Design notes on a minibinder for an HPt domain-containing protein

The starting design is a 66-residue minibinder that lays two helices against a mostly helical face of its target, an HPt domain-containing protein from Pseudomonadota.

Target sequence: MSEPQNPGSPGATPPSAPAGLDAVALGRLRELDPDGRHGVLQRVLTAFETSLSRMLVQLAAEREGGNAAVVAGVAHTLKSSSASVGALELARACAEVEHRLRTGEPGSLGGDIERLTLAGESALATVRAMLRP

Starting design: PLSKKEKREILEFLKSFFVNDAKELIKELEKADDDDDDADELKEDIAKAMSLLDLLEKIMEEKFKQ

Predicted structure:
């Protein structure tokens, strides 16, 4: 019942969202280790940073004559992990690229790669700033 | 606040994600020579993933298996 509103957003343009991971997602991670005794939040963010870094290298390797299956796999893996850490713009880009590649909608793989790379680099910078304030 | 069920679902999800990530790293390590600089980085990344997986299992055992 607390989710009434939100007229549809028209948004054809990328949002200019401020840096930062979604507070609700981070709160969920904190509730797994509420006193911070086990370092869960830091460990999850560190693992996400490592995984994201590797996948950005994979995406860069696909820029010229790339393999759509590789790009779809990256999008699939990052969609859920980025949502879990609150990297919501990256999660959305991943979902949209995965959908396009799965359904065969018109578009370009180069554009998919660029979208994922830009969102991924922004998320990576945000996570690194949190890990090394 | 999250329910006990919601906390378990998040833990199981994170575990599944990092199990898959570790599997992919192990596949890459199997392709690398043992004296390759890339192999050393892969081994470090695998160890980080396995340490996180071990932690997640301990939290699940503490909070949800009595």
């Amino acid at each position: 019942m607390s989710e009434p509103q939100n007229p549809g957003s028209p948004g054809a343009t990328p949002p200019s969202a401020p840096a930062g991971l979604d507070a609700v997602a981070l709160g969920r991670l904190r509730e797994l280790d509420p006193d911070g005794r086990h370092g869960v939040l830091q460990r999850v963010l560190t693992a996400f940073e490592t995984s994201l870094s590797r996948m950005l290298v994979q995406l860069a390797a696909e820029r010229e004559g790339g393999n759509a299956a590789v790009v779809a796999g990256v999008a699939h893996t990052l969609k859920s992990s980025s949502a879990s850490v609150g990297a919501l713009e990256l999660a959305r880009a991943c979902a949209e690229v995965e959908h396009r590649l799965r359904t065969g909608e018109p578009g370009s793989l180069g554009g998919d790669i660029e979208r994922l790379t830009l969102a991924g680099e922004s998320a990576l910078a945000t996570v690194r700033a949190m890990l090394r304030p | 606040p999250l329910s006990k069920k919601e906390k378990r679902e998040i833990l199981e999800f994170l575990k599944s994600f990092f199990v898959n990530d570790a599997k992919e790293l192990i596949k890459e390590l199997e392709k690398a020579d043992d004296d390759d600089d890339d192999a050393d980085e892969l081994k470090e990344d695998i160890a980080k993933a396995m340490s996180l997986l071990d932690l997640l299992e301990k939290i699940m055992e503490e909070k949800f298996k009595q």

At one end of the interface, binder L2 in the N-terminal loop and K7, I10, L11 and L14 in the first helix gather around target R28, L29, E31 and L32. Further along that helix, F13 and F17 cover target T77, S80 and S81, F18 meets target A47, and L25 meets target R54. The second helix runs back alongside, with D45 forming a salt bridge to target R54 and with L52, L55 and I59 lying over target H38, V40, R43 and V44. All structures here are computed, and every binding outcome is a prediction drawn from a modeled interface, not a measurement.

If F18Q is applied to the binder, binding is predicted to go down. F18 rests against target A47, whereas the glutamine variant cannot be placed reliably on the target. A polar amide is probably a poor substitute for an aromatic ring over this small nonpolar side chain. The starting design is kept.

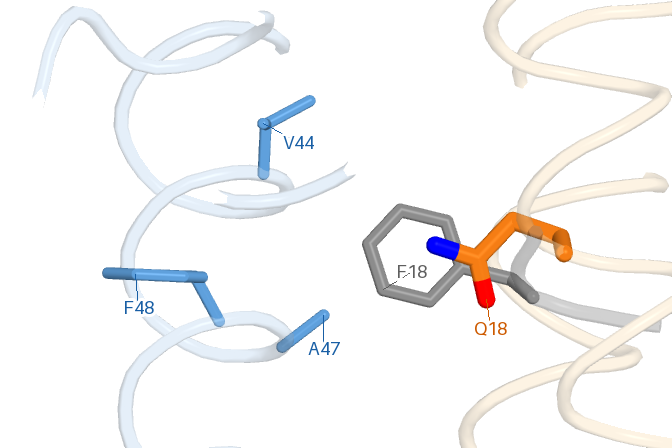
F18Q beside target V44, A47 and F48, with the old side chain in gray, the new one in orange and target residues in blue. Dashes in these pictures mark polar contacts in a single prediction; the discussion ignores those that don't recur across predictions.

E62L is predicted to be neutral for binding. E62, in the second helix, only grazes target H38, and leucine finds no lasting contact. There seems to be little at stake in this exchange, and E62 stays.

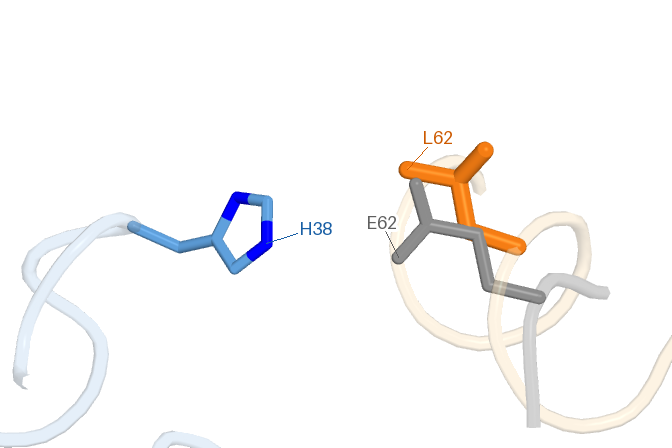
E62L shown with target H38.

The predicted effect of L2M on binding, judged against the best design so far, is an improvement. Like leucine, methionine lies against target R28 and E31 and makes a backbone hydrogen bond to E31, but it also reaches target L32. Binder I10 meanwhile loses touch with target R28. The longer, unbranched side chain may settle more easily along this target helix. L2M is carried forward.

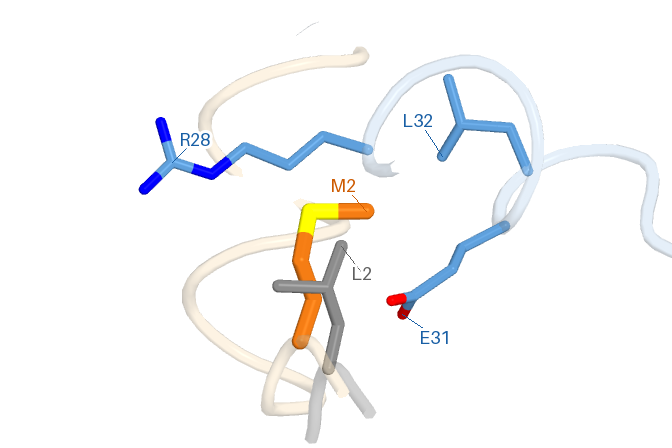
L2M shown with target R28, E31 and L32.

Should F13N be made, recognition of the target is expected to continue about unaltered. The ring of F13 spreads from the first helix over target S80, S81 and S84, while asparagine only brushes S80 and S84. Binder I10 shifts from target L32 to R28. Covering these small polar side chains with a ring apparently adds little, despite the visible contact. F13 is retained.

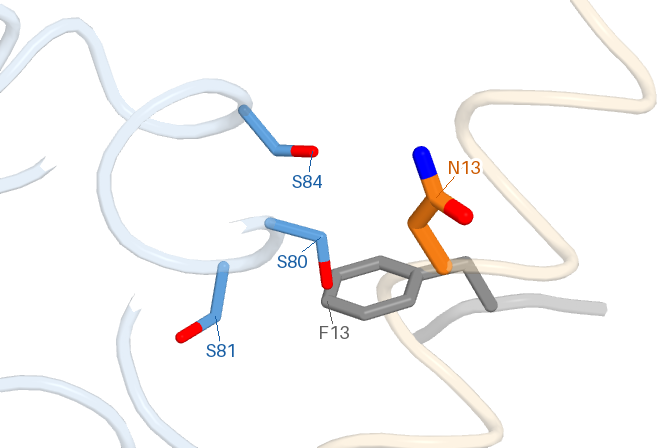
F13N beside target S80, S81 and S84.

As far as binding the target goes, L52F is predicted to be detrimental. L52, in the second helix, sits against target R43 and V44. Phenylalanine keeps the arginine contact but meets target V40 in place of V44, which suggests that the rigid ring cannot fit where leucine does. The change is dropped.

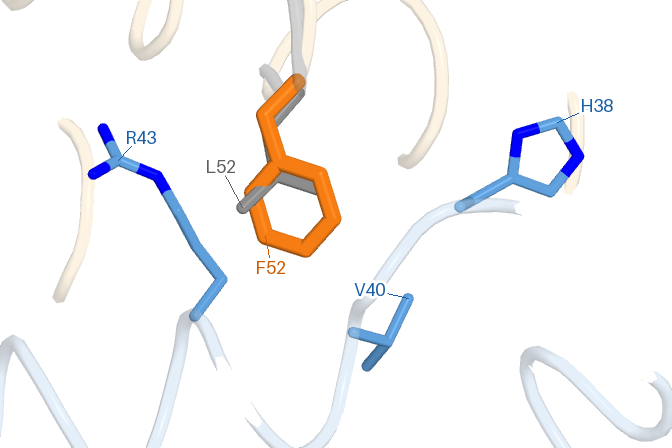
L52F with target H38, V40 and R43, the old binder overlaid on the new pose.

If L14I is applied, modeled binding goes down. In the best design so far, L14 extends from the first helix to target V44, while isoleucine makes only glancing contact with target L29, L32 and V44. Binder I10 again trades target L32 for R28. Leucine and isoleucine are alike in size and hydrophobicity, so the likely cause is shape, with branching close to the backbone leaving this nonpolar patch less well filled. L14 stays.

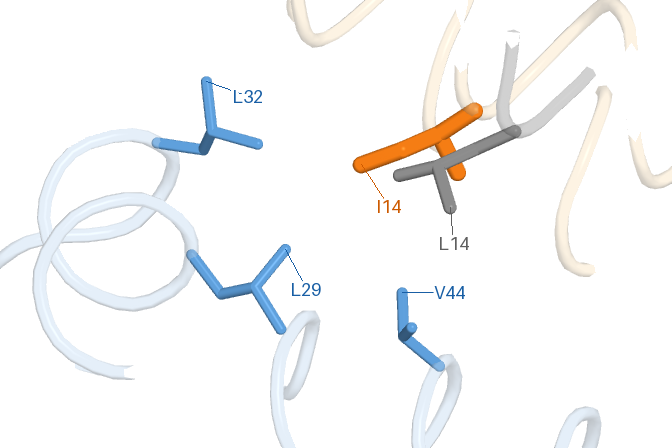
L14I among target L29, L32 and V44.

F17P is predicted to be unfavorable for binding. F17 touches target S51, T77 and S81, whereas proline meets target S80 and S81. New contacts from binder I10 to target R28 and from binder L14 to target L29 do not make up the difference. Proline lacks both the ring's reach and the backbone NH that a helix uses for hydrogen bonding, and either could matter here. F17 is kept.

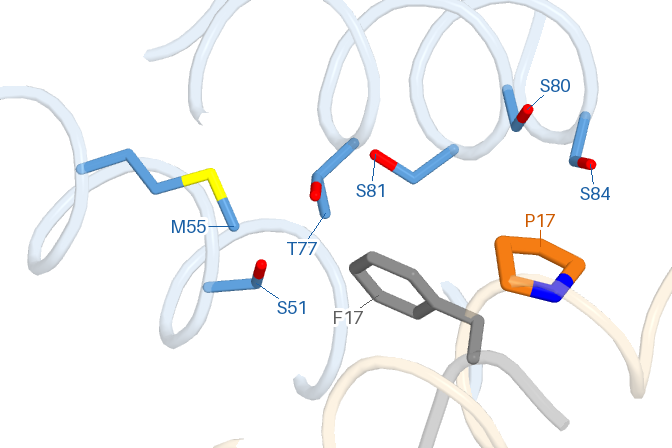
F17P with target S51, M55, T77, S80, S81 and S84.

The computed effect of L55N on binding, relative to the best design so far, is a large reduction. L55 projects from the second helix onto target H38, V40 and R43, and with asparagine no dependable bound arrangement emerges. A histidine ring, a valine and the aliphatic stem of an arginine offer a largely nonpolar surface, where an amide would probably shed water without finding good partners. The change is discarded.

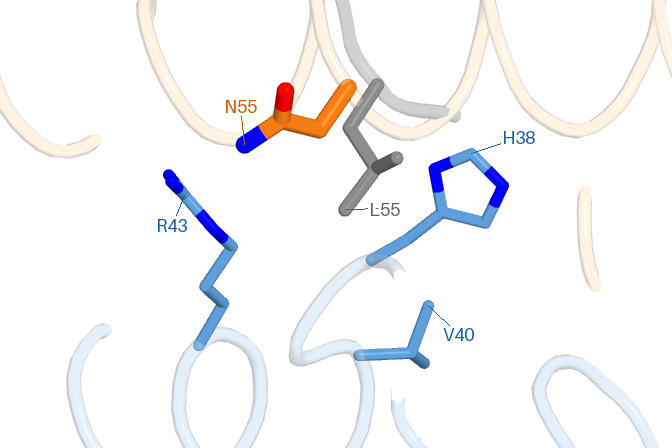
L55N beside target H38, V40 and R43.

Should L25V be made, recognition of the target is predicted to deteriorate sharply. L25, in the first helix, leans on target R54, and with valine the binder's position on the target becomes uncertain. Valine may be too short to reach the arginine, and it is also less suited to a helix, but there are no reliable new contacts to tell these explanations apart. L25 remains.

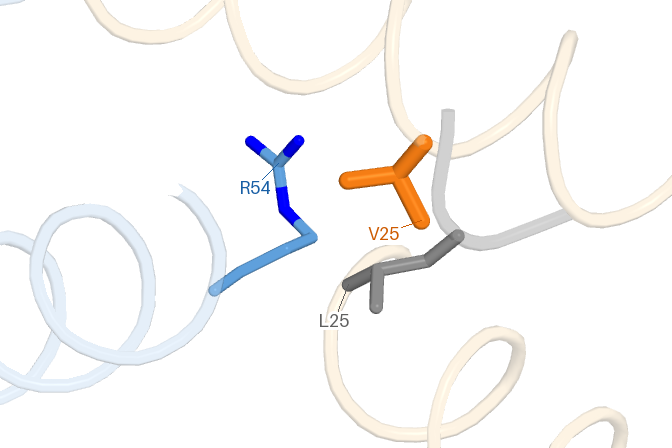
L25V shown with target R54.

For binding the target, L55Q is expected to be strongly detrimental. Where leucine sits against target H38, V40 and R43, glutamine yields no trustworthy model of the complex. It is longer than asparagine and fares similarly, which points to polarity more than reach as the difficulty. The change is not taken up.

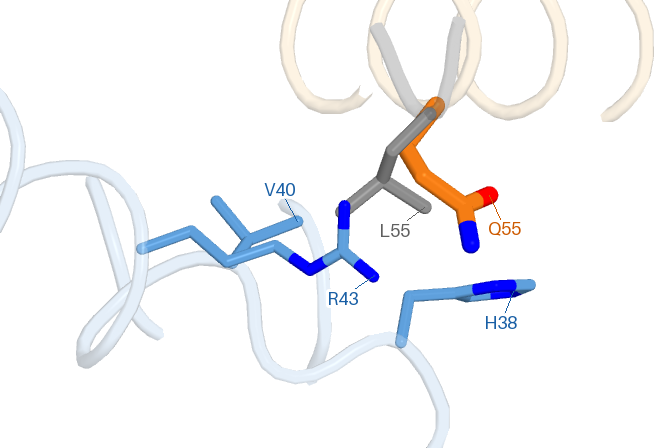
L55Q beside target H38, V40 and R43.

If F18Y is applied to the binder, predicted binding goes up. Tyrosine rests on target A47 just as phenylalanine does, preserving the ring while adding a hydroxyl. Elsewhere, binder K63 gains a hydrogen bond to the backbone of target L32, binder I10 moves from target L32 to R28, and binder D21 loses a hydrogen bond to target S51. These scattered shifts do not clearly explain the gain. F18Y joins L2M in the best design so far.

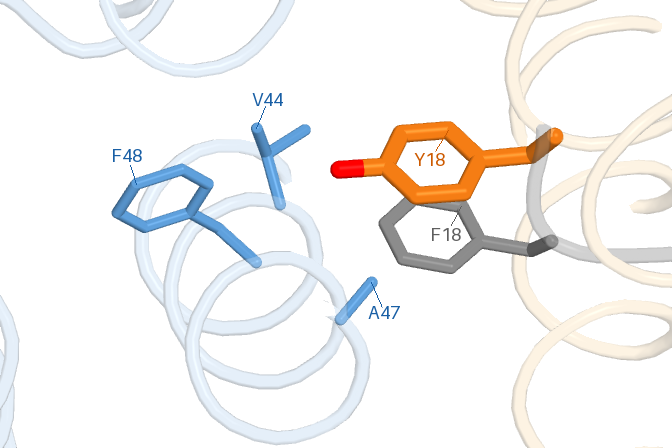
F18Y with target V44, A47 and F48.

I10L/E24A is predicted to be favorable for binding. Both changes are in the first helix. I10 touches only target R28 in the preceding design, while L10 spans target R28 and L32. Neither glutamate nor alanine at position 24 has a persistent target contact, and the hydrogen bond from binder K63 to target L32 disappears. Leucine may fit the surface better and alanine may steady the helix, but their contributions cannot be separated. Both are carried forward.

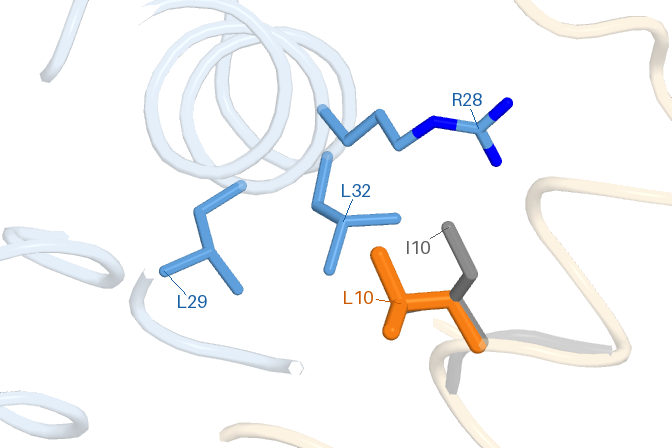
I10L with target R28, L29 and L32.

The modeled effect of Y18F on binding, set against the best design so far, is a reduction. In that design, Y18 both rests on target A47 and hydrogen bonds to the backbone of target F48. Phenylalanine keeps the first contact but cannot make the second, and binder L42 also parts from target R54. Since the change removes only the hydroxyl, it supports the view that this group is useful in its own right. Y18 stays.

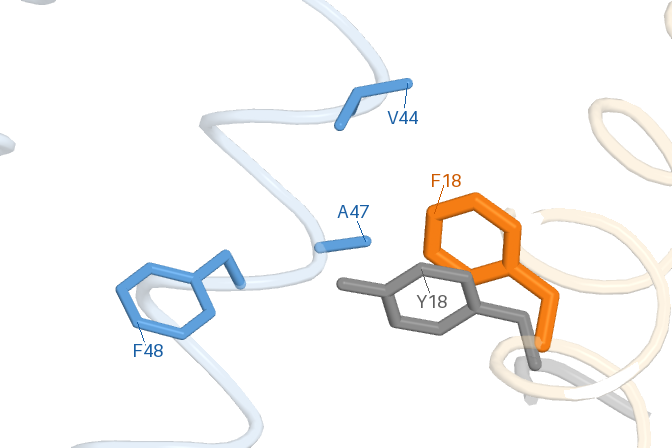
Y18F with target V44, A47 and F48.

Should M2N be made, recognition of the target is expected to deteriorate. Here M2 lies along target R28 and E31 and makes a backbone hydrogen bond to E31. Asparagine still touches the glutamate but loses both the arginine contact and the hydrogen bond, although binder L10 picks up target L29. A short polar side chain seems less able to hold the loop against the target. M2 is retained.

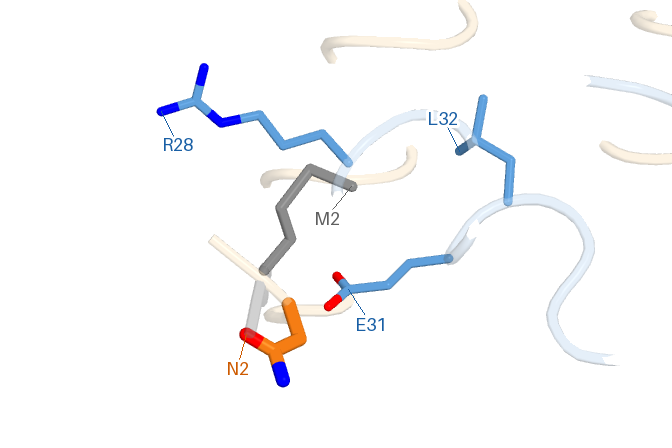
M2N beside target R28, E31 and L32.

As far as predicted binding goes, K48E/L55P is neutral. In the second helix, K48 only skims target T46 and T50, while glutamate settles against T46 and hydrogen bonds to T50. Proline at position 55 keeps target R43 but gives up target H38 and V40. Binder E62 gains a hydrogen bond to target H38, and binder S51 loses one to target R43. Gains at position 48 may offset losses at 55, or nonpolar proline may be tolerated better than the amides, and the pair cannot show which. Neither change is kept.

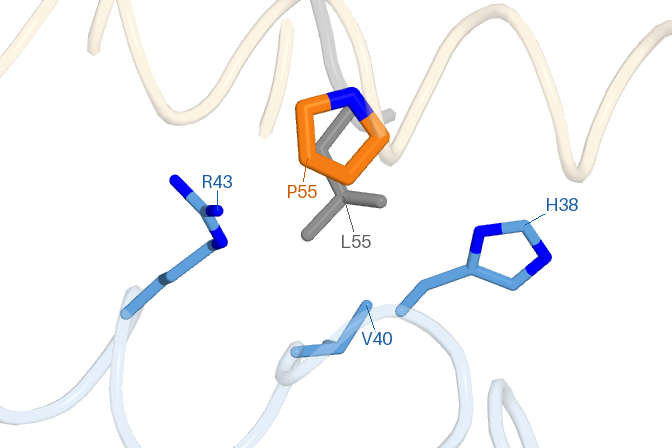
L55P beside target H38, V40 and R43.

If L10W is applied, binding is predicted to fall steeply. L10 touches target R28 and L32, and tryptophan adds target L29 and S84. Its neighbors lose out, however, as binder K7 leaves target L32, binder F13 leaves target S84 and binder L14 leaves target V44. The bulky indole probably props the first helix away from the surface, so that one residue gains contact at the expense of the interface as a whole. L10 stays.

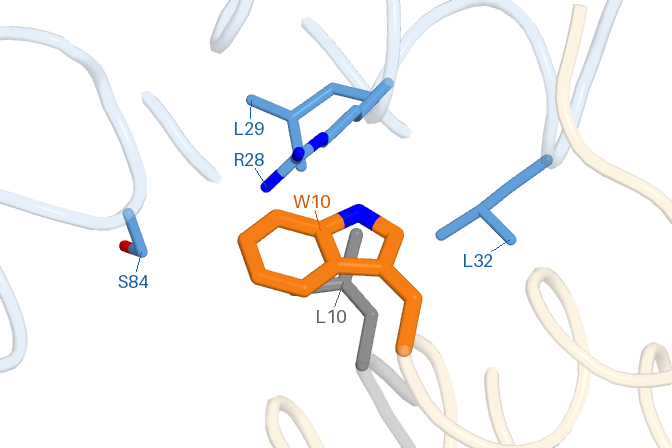
L10W among target R28, L29, L32 and S84.

D21N is computed to be unfavorable for binding. Aspartate and asparagine at this first-helix position both make only faint contact with target S51, so the direct contacts do not explain the result. Nearby, binder Y18 loses its hydrogen bond to the backbone of target F48, which hints that the aspartate helps maintain the geometry the tyrosine needs. D21 is kept.

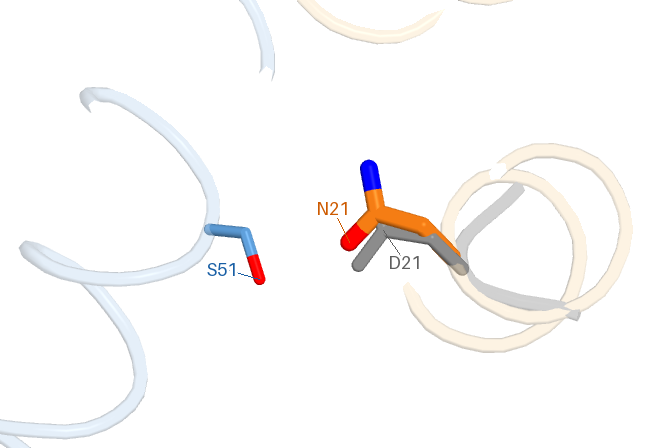
D21N shown with target S51.

The predicted effect of L55I on binding, compared with the best design so far, is an improvement. Isoleucine keeps target H38 and R43 and lets go of target V40. Binder Y18 now also lies against target F48, binder K48 against target T46 and binder K58 against target H38, while binder L42 loses target R54 and binder S51 loses a backbone hydrogen bond to target R43. Isoleucine keeps the position nonpolar, and its different branching may let the binder seat better overall. L55I is carried forward.

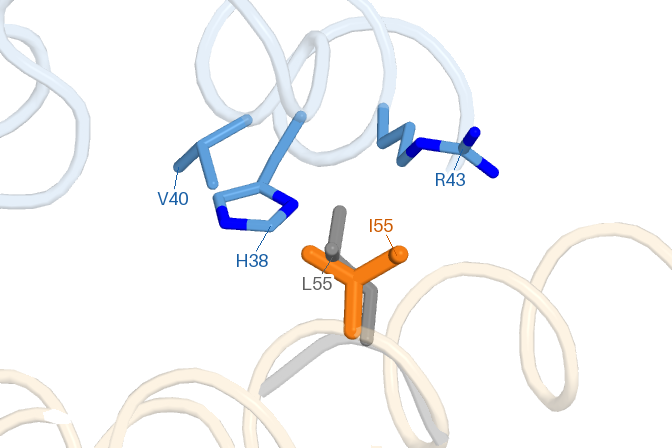
L55I beside target H38, V40 and R43.

Should P1S be made, recognition of the target is predicted to stay much the same. At the tip of the N-terminal loop, proline and serine alike only brush target E31. Binder L42 regains target R54 and binder D45 forms a salt bridge to it, with no clear net benefit. The first residue appears peripheral, and P1 remains.

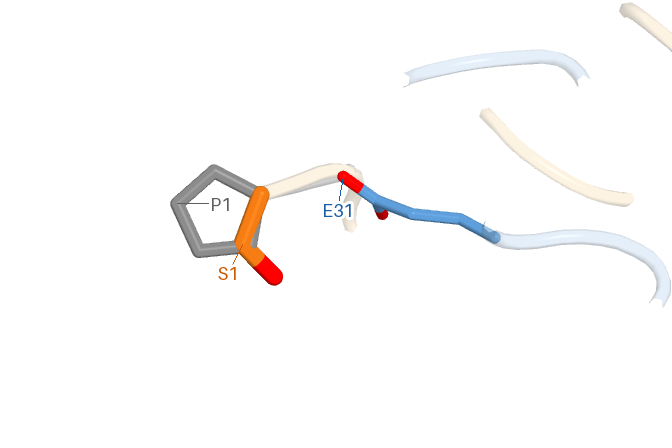
P1S shown with target E31.

The best design overall carries L2M/I10L/F18Y/E24A/L55I. It is predicted to bind far better than the starting design, and its interface is modeled with confidence.

Final design: PMSKKEKRELLEFLKSFYVNDAKALIKELEKADDDDDDADELKEDIAKAMSLLDILEKIMEEKFKQ

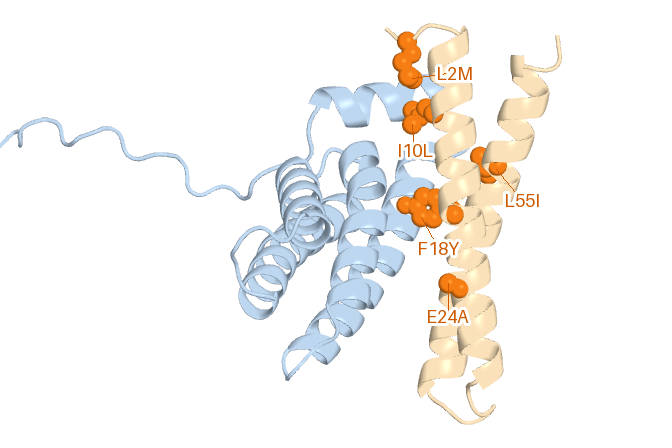
The whole final complex, with the target in pale blue, the binder in pale orange and the side chains that differ from the start as orange spheres.

The predictions favor a binder that offers this target nonpolar side chains of closely matched shape. Around target R28, E31 and L32, that means methionine at binder position 2 and a medium-sized aliphatic residue at 10, where leucine is supported only together with E24A. In the middle, they favor leucines at 14 and 52 against target V44, phenylalanine over proline at 17, and tyrosine at 18, with its ring on target A47 and its hydroxyl available to the backbone of target F48. Aspartate is preferred to asparagine at 21, leucine to valine at 25 against target R54, and isoleucine does best at 55 against target H38 and R43. Binder positions 1, 13 and 62 tolerate the changes tried. The predictions argue against polar amides at 2, 18 and especially 55, large rings at 10 and 52, and beta-branched replacements for the leucines at 14 and 25.